Substitutions in a minibinder against a DUF4369 protein

A phenylalanine on a strand of the target, a DUF4369 domain-containing protein from Flavobacteriaceae, offered its aromatic ring to the helix of a 63-residue minibinder. Nothing was measured in a laboratory: every structure and outcome here was computed.

Target sequence: MKKKLTLIILLFYIVSCKTSKEPVKIKFTNSTQEVILFYSKKMNTVSVISLPFDIEIINSYSEEKAFRNYTYNYGNQLKGNPIQFYLVDNKELIKQSFSEEKYIDSKKTNKYLIKSKHFVDTTKFNRHFFKPYIEKMQSLKQDTLNIGTISQLKAKHKDLLDQLIKNDSVSFLFYDKKTKSGFKKETLAVEY

Starting binder: QDDNDIVFRFYDEDEDLEVTGRYNRETGVITLIDPRKDGEPLSESEETELLVIALIEVRRRGL

Modelled complex:
């Protein structure tokens, strides 16, 4: 009996030792940020829906981590726009450049806002949802329209959101001296 | 620097503006390279409209 218990305990130690902690952890957090429609004068309709995603990037190591490039991968094979990427600092949004190094201090968590921009063909995709907004934007001659929070849209139009983000992911290219390239790509499926 | 990146120029007739775009074949993402009007940065809606025009051009070229 003690020999079997000792073996089980040793197996747990071996599993724990072989399971390395990821150098950074990236997770989506609940977002109450605004969903924005963009009207295209060239197309004479709504052409883009912008979705907000709050994320945390958690550095659990005793050393600073850095990433440079970020990518939003549009899984429904729409040709997409580049995301807007903001550092959240005391409720202020600080736009981040694609090419500059972005640092996460030792044992710190950074909060970011990602705004995706999904091209939509409103003649084929969810026509009844977009129609009243198109009419409103045309009547008011507005290039942008806030249609509520992502939480409100999720509550009323979950299927629309699920279609927009189907198989979507975000990727970050971290510096990592343990790899041959010096980089490690971290990829995360999009959630809200 | 990415072999899947295609750099292309396109024209916004309404603004009389030539813009350079980058299209990544792997991700499908279109990026505008330093889009400016009279030396000034564009508003978000101006930039989004240019991205719509760029998407139309990518589709027209069969990229």
């Amino acid at each position: 009996m003690k020999k079997k218990l000792t073996l089980i305990i040793l197996l747990f130690y071996i599993v724990s030792c072989k399971t390395s902690k990821e150098p950074v952890k990236i997770k989506f957090t609940n977002s109450t940020q605004e969903v924005i429609l963009f009207y295209s004068k060239k197309m004479n309709t709504v052409s883009v829906i912008s979705l907000p995603f709050d994320i945390e990037i958690i550095n659990s190591y005793s050393e600073e981590k850095a990433f440079r490039n970020y990518t939003y991968n549009y899984g429904n094979q729409l040709k997409g726009n580049p995301i807007q990427f903001y550092l959240v600092d005391n409720k202020e949004l600080i736009k981040q450049s694609f090419s500059e190094e972005k640092y996460i201090d030792s044992k710190k968590t950074n909060k970011y806002l990602i705004k995706s921009k999904h091209f939509v063909d409103t003649t084929k995709f969810n026509r009844h949802f977009f129609k009243p907004y198109i009419e409103k934007m045309q009547s008011l001659k507005q290039d942008t329209l806030n249609i509520g929070t992502i939480s409100q849209l999720k509550a009323k139009h979950k299927d629309l959101l699920d279609q927009l983000i189907k198989n979507d992911s975000v990727s970050f290219l971290f510096y990592d001296k343990k790899t041959k390239s010096g980089f490690k790509k971290e990829t995360l499926a999009v959630e809200y | 620097q990415d072999d899947n990146d295609i750099v292309f120029r396109f024209y916004d007739e309404d603004e009389d503006l030539e813009v350079t775009g980058r299209y990544n074949r792997e991700t499908g993402v279109i990026t505008l390279i330093d889009p400016r009007k009279d030396g000034e940065p564009l508003s978000e809606s101006e930039e989004t409209e240019l991205l719509v025009i760029a998407l139309i051009e990518v589709r027209r070229r069969g990229l």

Along the starting binder's helix, E44 and T48 rested on that phenylalanine, F38. Binder E44 also formed a salt bridge with target K117, while binder E49 hydrogen-bonded to target S40 and the backbone of K42. Farther along, binder L51 lay against target N81 and P82, and binder L55 against target F119. Each mutant was made from, and compared with, the best binder so far, called the reference.

The substitutions Y23H, E44F and E47K were made together, and the predicted outcome was a large decline in binding. Binder Y23 and E47 had only grazed target K79 and K95, respectively, whereas E44 had held the salt bridge, which phenylalanine cannot form. That loss was a plausible cause, but the mutant could not be placed reliably on the target.

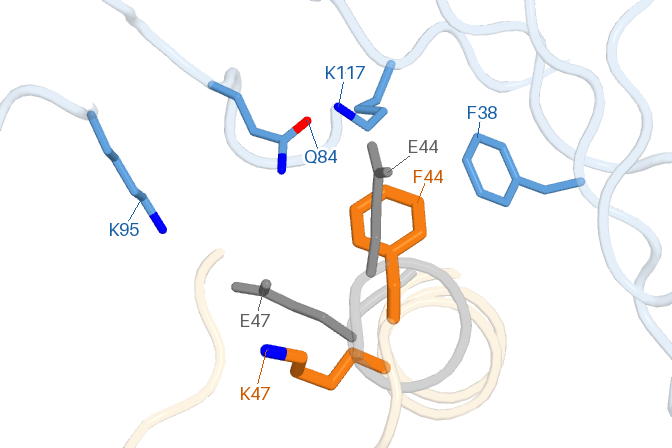
E44F and E47K, with old side chains in gray, new ones in orange, and target F38, Q84, K95 and K117 in blue. Dashes in these pictures mark polar contacts in a single prediction; the discussion ignores those that don't recur across predictions.

Carrying S45H and T48L, the binder was predicted to bind less readily. Binder T48 had sat against target F38 and V48, with S45 at the fringe of the interface. Both replacements were bulkier and may have crowded the helix away, although there was no dependable model of the complex to confirm this.

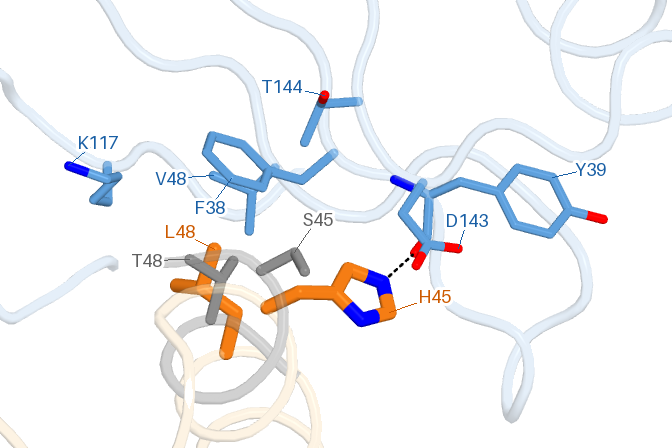
S45H and T48L near target F38, V48, D143 and T144.

When L51Y and L55R were tried, modelled binding rose. Binder Y51 kept the contacts with target N81 and P82, and aromatic rings often stack well on proline. Binder R55 still lay on target F119 and also reached L78, as suits a long side chain with a hydrocarbon stem. Either substitution could have supplied the gain, and both entered the new reference.

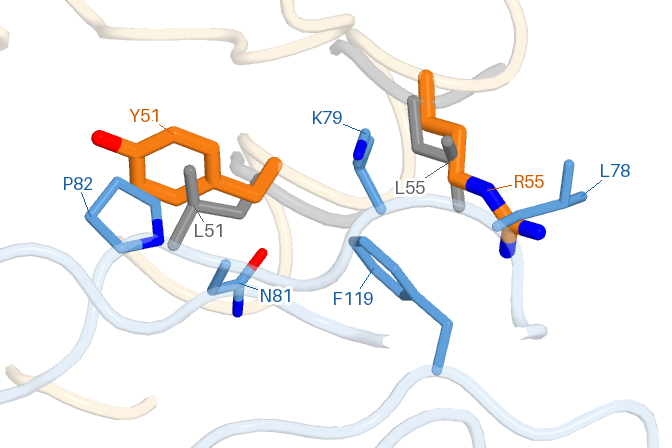
L51Y and L55R near target L78, N81, P82 and F119.

Upon G28Y and R55W, the complex was expected to form less readily. Binder G28 had no persistent contact in the reference. Both new rings settled against target K79, and position 55 gave up target L78 and F119. This suggested a poor trade, though the tyrosine could also have been responsible.

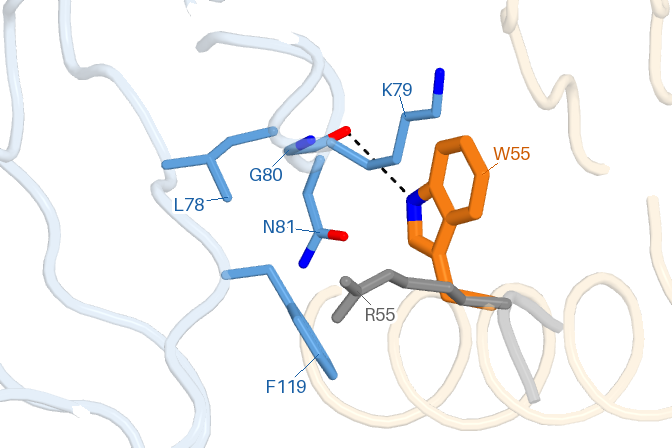
R55W near target L78, K79 and F119.

The next mutant combined G21A and I56Y, with essentially no change in predicted binding. Binder position 21 stayed out of the interface. Binder I56 had touched target K42, and tyrosine added M43, but binder V52 lost its own contact with that methionine. The changes may have offset each other, and neither substitution was kept.

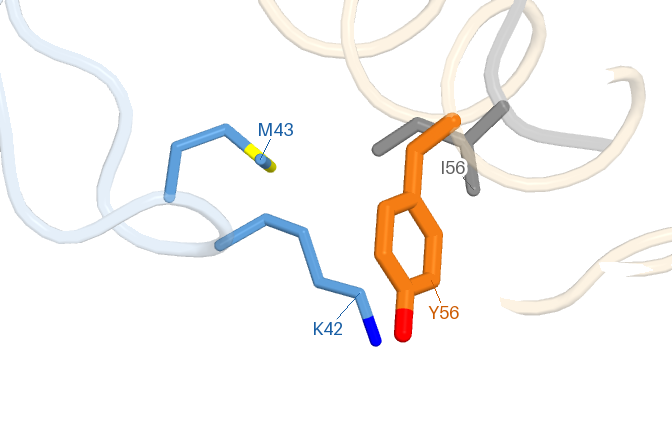
I56Y beside target K42 and M43.

With E44T, E49W and R55E, the binder was predicted to engage the target far less readily. No trustworthy arrangement of the pair emerged. Threonine could not reproduce the salt bridge to target K117, nor could tryptophan accept hydrogen bonds as glutamate does around target S40, K41 and K42. The charge beside target F119 was also reversed, so any of the three could have hurt.

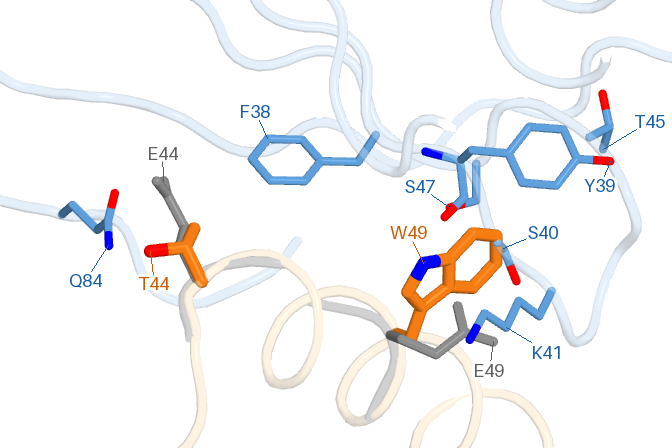
E44T and E49W, overlaid on the reference pose, near target F38, S40, K41 and Q84.

D14Q, S45Q and E49K were tried, and computed binding dropped steeply. Binder K49 abandoned the hydrogen bonds around target S40 and paired with target D143. Binder position 45 moved from target F38 to T144, and position 14 lost its faint touch on target K41. The whole binder shifted, losing helix contacts with target K42 and M43 and meeting F98. Apparently the new salt bridge could not make up for the original seating.

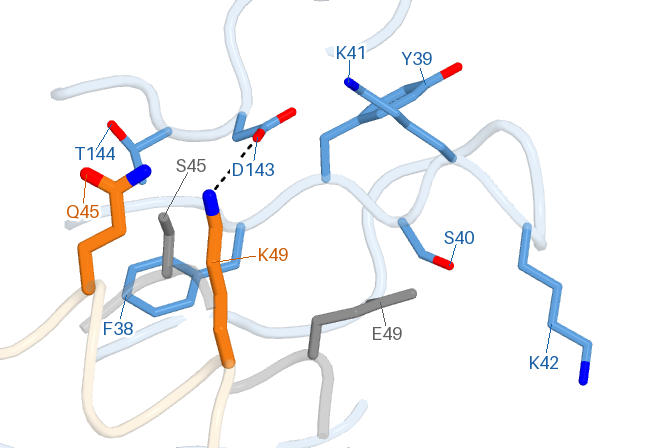
S45Q and E49K near target F38, S40, K42, D143 and T144.

After E15P, I30Y and E44K, the complex was predicted to form far less readily. Binder E15 and I30 had only brushed the target, and the mutant's placement was uncertain. E44K would have set a positive charge beside target K117, making repulsion a likely explanation, although proline might also have distorted the binder's loop.

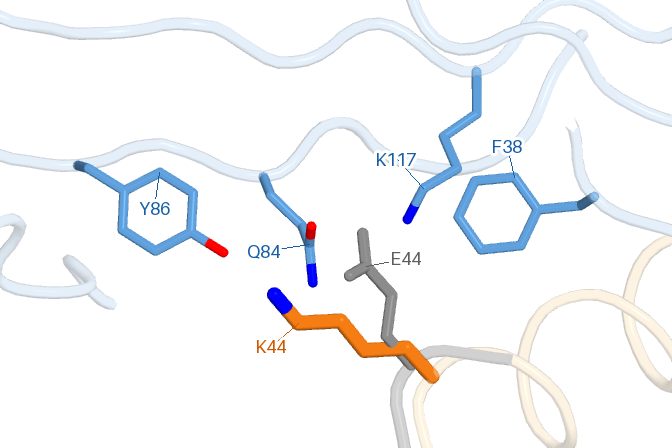
E44K, overlaid on the reference pose, near target F38, Q84, Y86 and K117.

Making D14E, V29M and T48S brought a predicted improvement. Binder V29 had lacked a lasting contact, but the longer, flexible methionine reached from its strand to target Y74 and K79. Binder S48 stayed on target F38 while releasing V48, and binder E14 remained marginal beside target K41. The methionine's packing was an appealing explanation, but serine may also have eased the helix's fit. All three were carried into the new reference.

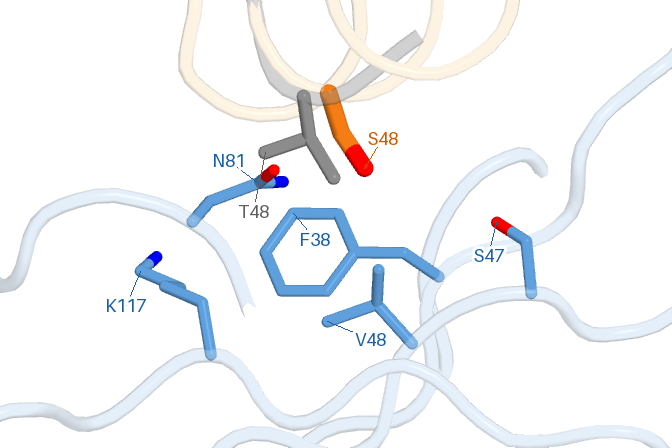
T48S near target F38, V48 and K117.

Given N4D, S48T and I56Y, the binder was expected to bind less readily. Binder position 4 made no sustained contact, and position 56 stayed on target K42. The restored threonine regained target V48, while binder V52 slid from target K42 and M43 to S47 and F119. Since I56Y had appeared in a neutral mutant, suspicion fell on threonine's extra methyl group, without proof.

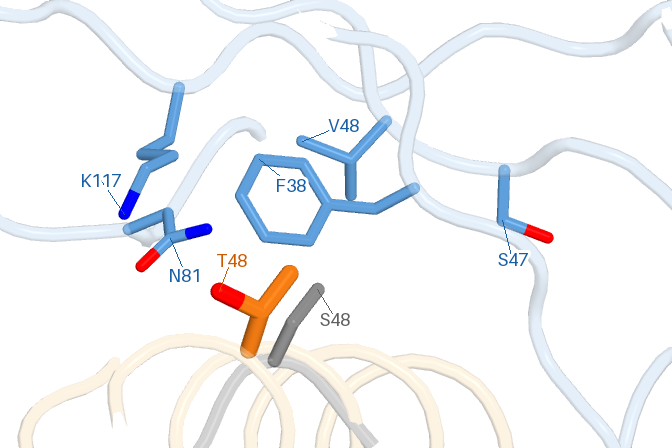
S48T near target F38, S47 and V48.

With E44N and S48T, modelled binding fell. Binder N44 kept target F38, lost Q84, and replaced the salt bridge to K117 with a hydrogen bond. Binder T48 hydrogen-bonded to that lysine too. Neutral partners may have served it less well than a carboxylate, though the threonine may have carried its own cost.

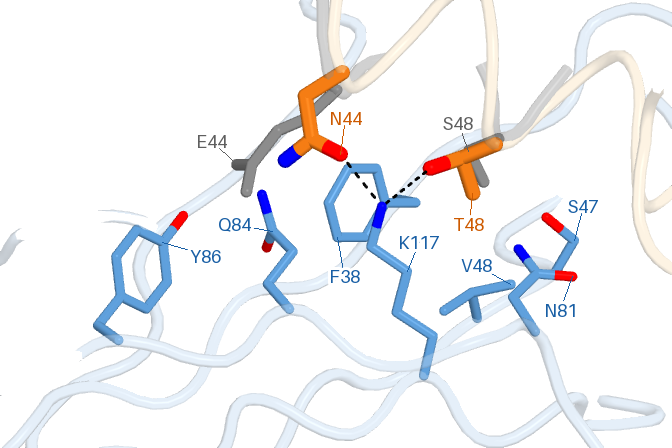
E44N and S48T near target F38, V48, Q84 and K117.

Upon E44N, I56Y and V58L, the complex formed less readily in the prediction. Binder N44 touched target F38 and hydrogen-bonded to Q84, but no longer engaged K117. Binder position 56 remained on target K42, and position 58 remained outside the interface. Because binder S48 was retained here, the result pointed more directly to the missing charge.

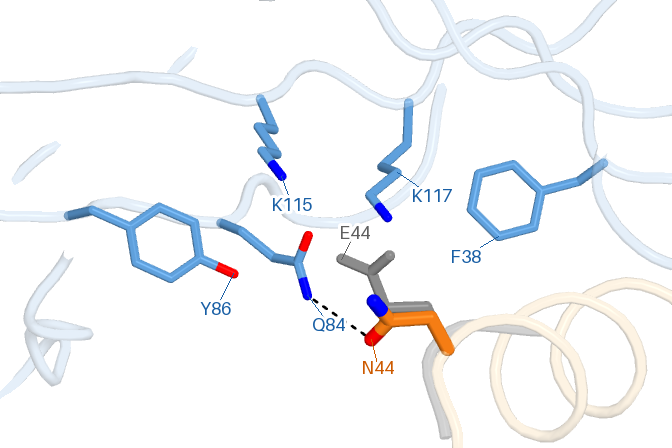
E44N near target F38, Q84 and K117.

E14R, T27K and E44K were introduced, and the computed outcome was a large decline. Binder E14 and T27 had skimmed target K41 and K79, respectively, so each substitution put a positive charge near a target lysine. Repulsion was a reasonable inference, but the complex was too uncertain to inspect.

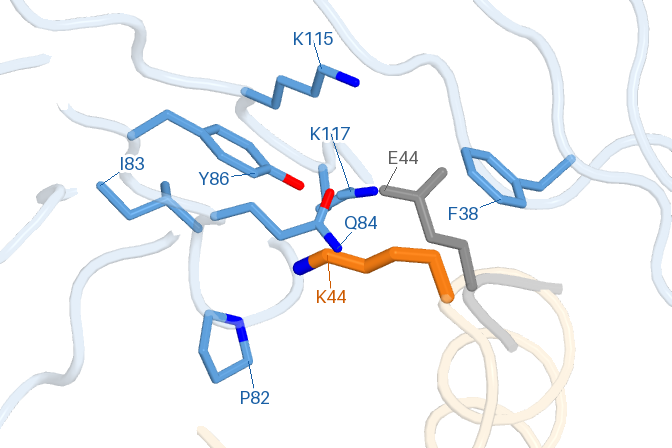
E44K, overlaid on the reference pose, near target F38, Q84, K115 and K117.

Bearing V7I, Y51A and R55L, the binder was predicted to bind far less readily, and it found no convincing placement. Binder V7 had not been part of the interface. Alanine removed the ring lying on target N81 and P82, and leucine could not supply the hydrogen bond that binder R55 by then made to the backbone of target L78. The starting binder had docked with L55, which made Y51A the stronger suspect.

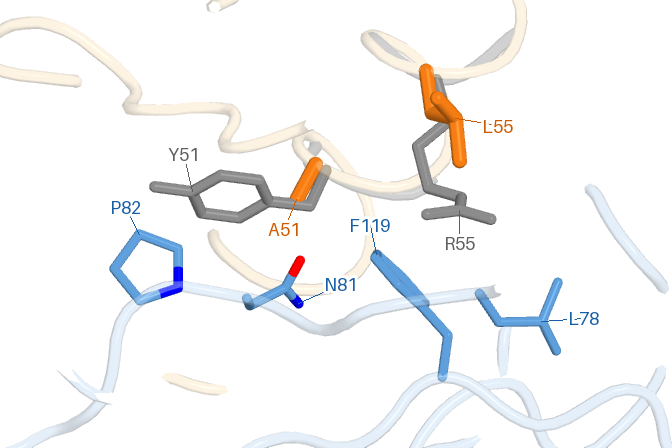
Y51A and R55L, overlaid on the reference pose, near target L78, N81, P82 and F119.

When E44K and R55E were tried, predicted binding dropped sharply, again leaving the pose unresolved. Lysine would have faced target K117, and glutamate could not donate a hydrogen bond to the backbone of target L78. The swap preserved the binder's net charge, suggesting that the location of each charge mattered.

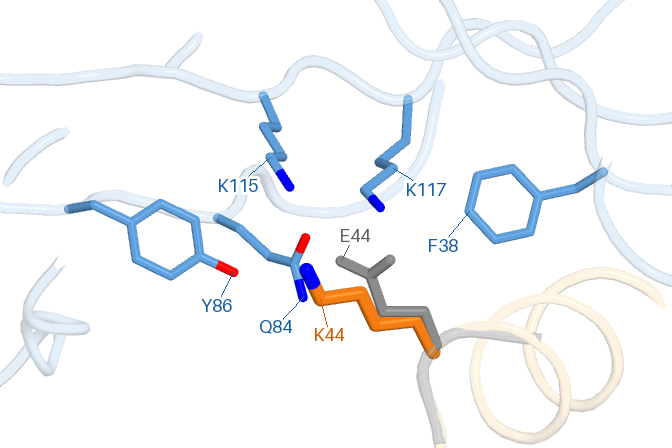
E44K, overlaid on the reference pose, near target F38, Q84, Y86 and K117.

The best design overall carried D14E, V29M, T48S, L51Y and L55R. It was predicted to bind far better than the starting binder, with a confidently modelled interface.

Final binder: QDDNDIVFRFYDEEEDLEVTGRYNRETGMITLIDPRKDGEPLSESEESELYVIARIEVRRRGL

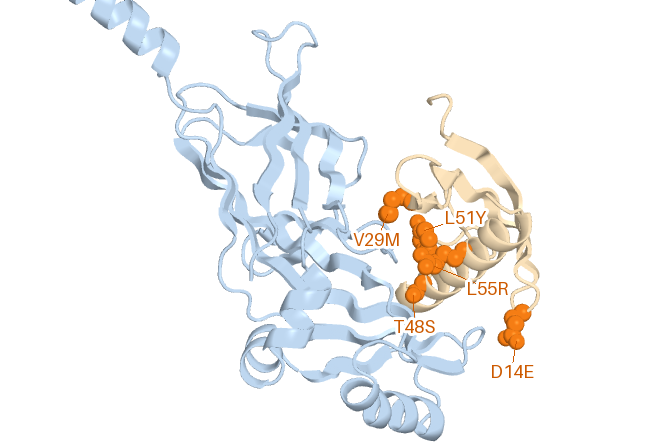
The final complex, with the target in pale blue, the binder in pale orange, and side chains that differ from the start as orange spheres.

The predictions favored a binder helix anchored by glutamates: E44 against target F38, Q84 and K117, and E49 at target S40 and the K42 backbone. Between them, they favored small side chains, with binder S45 by target D143 and binder S48 on target F38. Farther along, the preferred combination was tyrosine at 51 on target N81 and P82, and arginine at 55 spanning target F119 and the L78 backbone. Binder V52 and I56 supplied nonpolar packing on the target's K42 and M43 loop, while binder M29 extended the interface to target Y74 and K79.

The predictions disfavored mutants that removed either anchoring glutamate, enlarged positions 45 or 48, trimmed 51 to alanine, or replaced the arginine at 55. Positive charge facing the target's lysines looked especially worth avoiding. Since every mutant combined substitutions, these preferences remained inferences, with the most consistent support for keeping glutamate at binder position 44.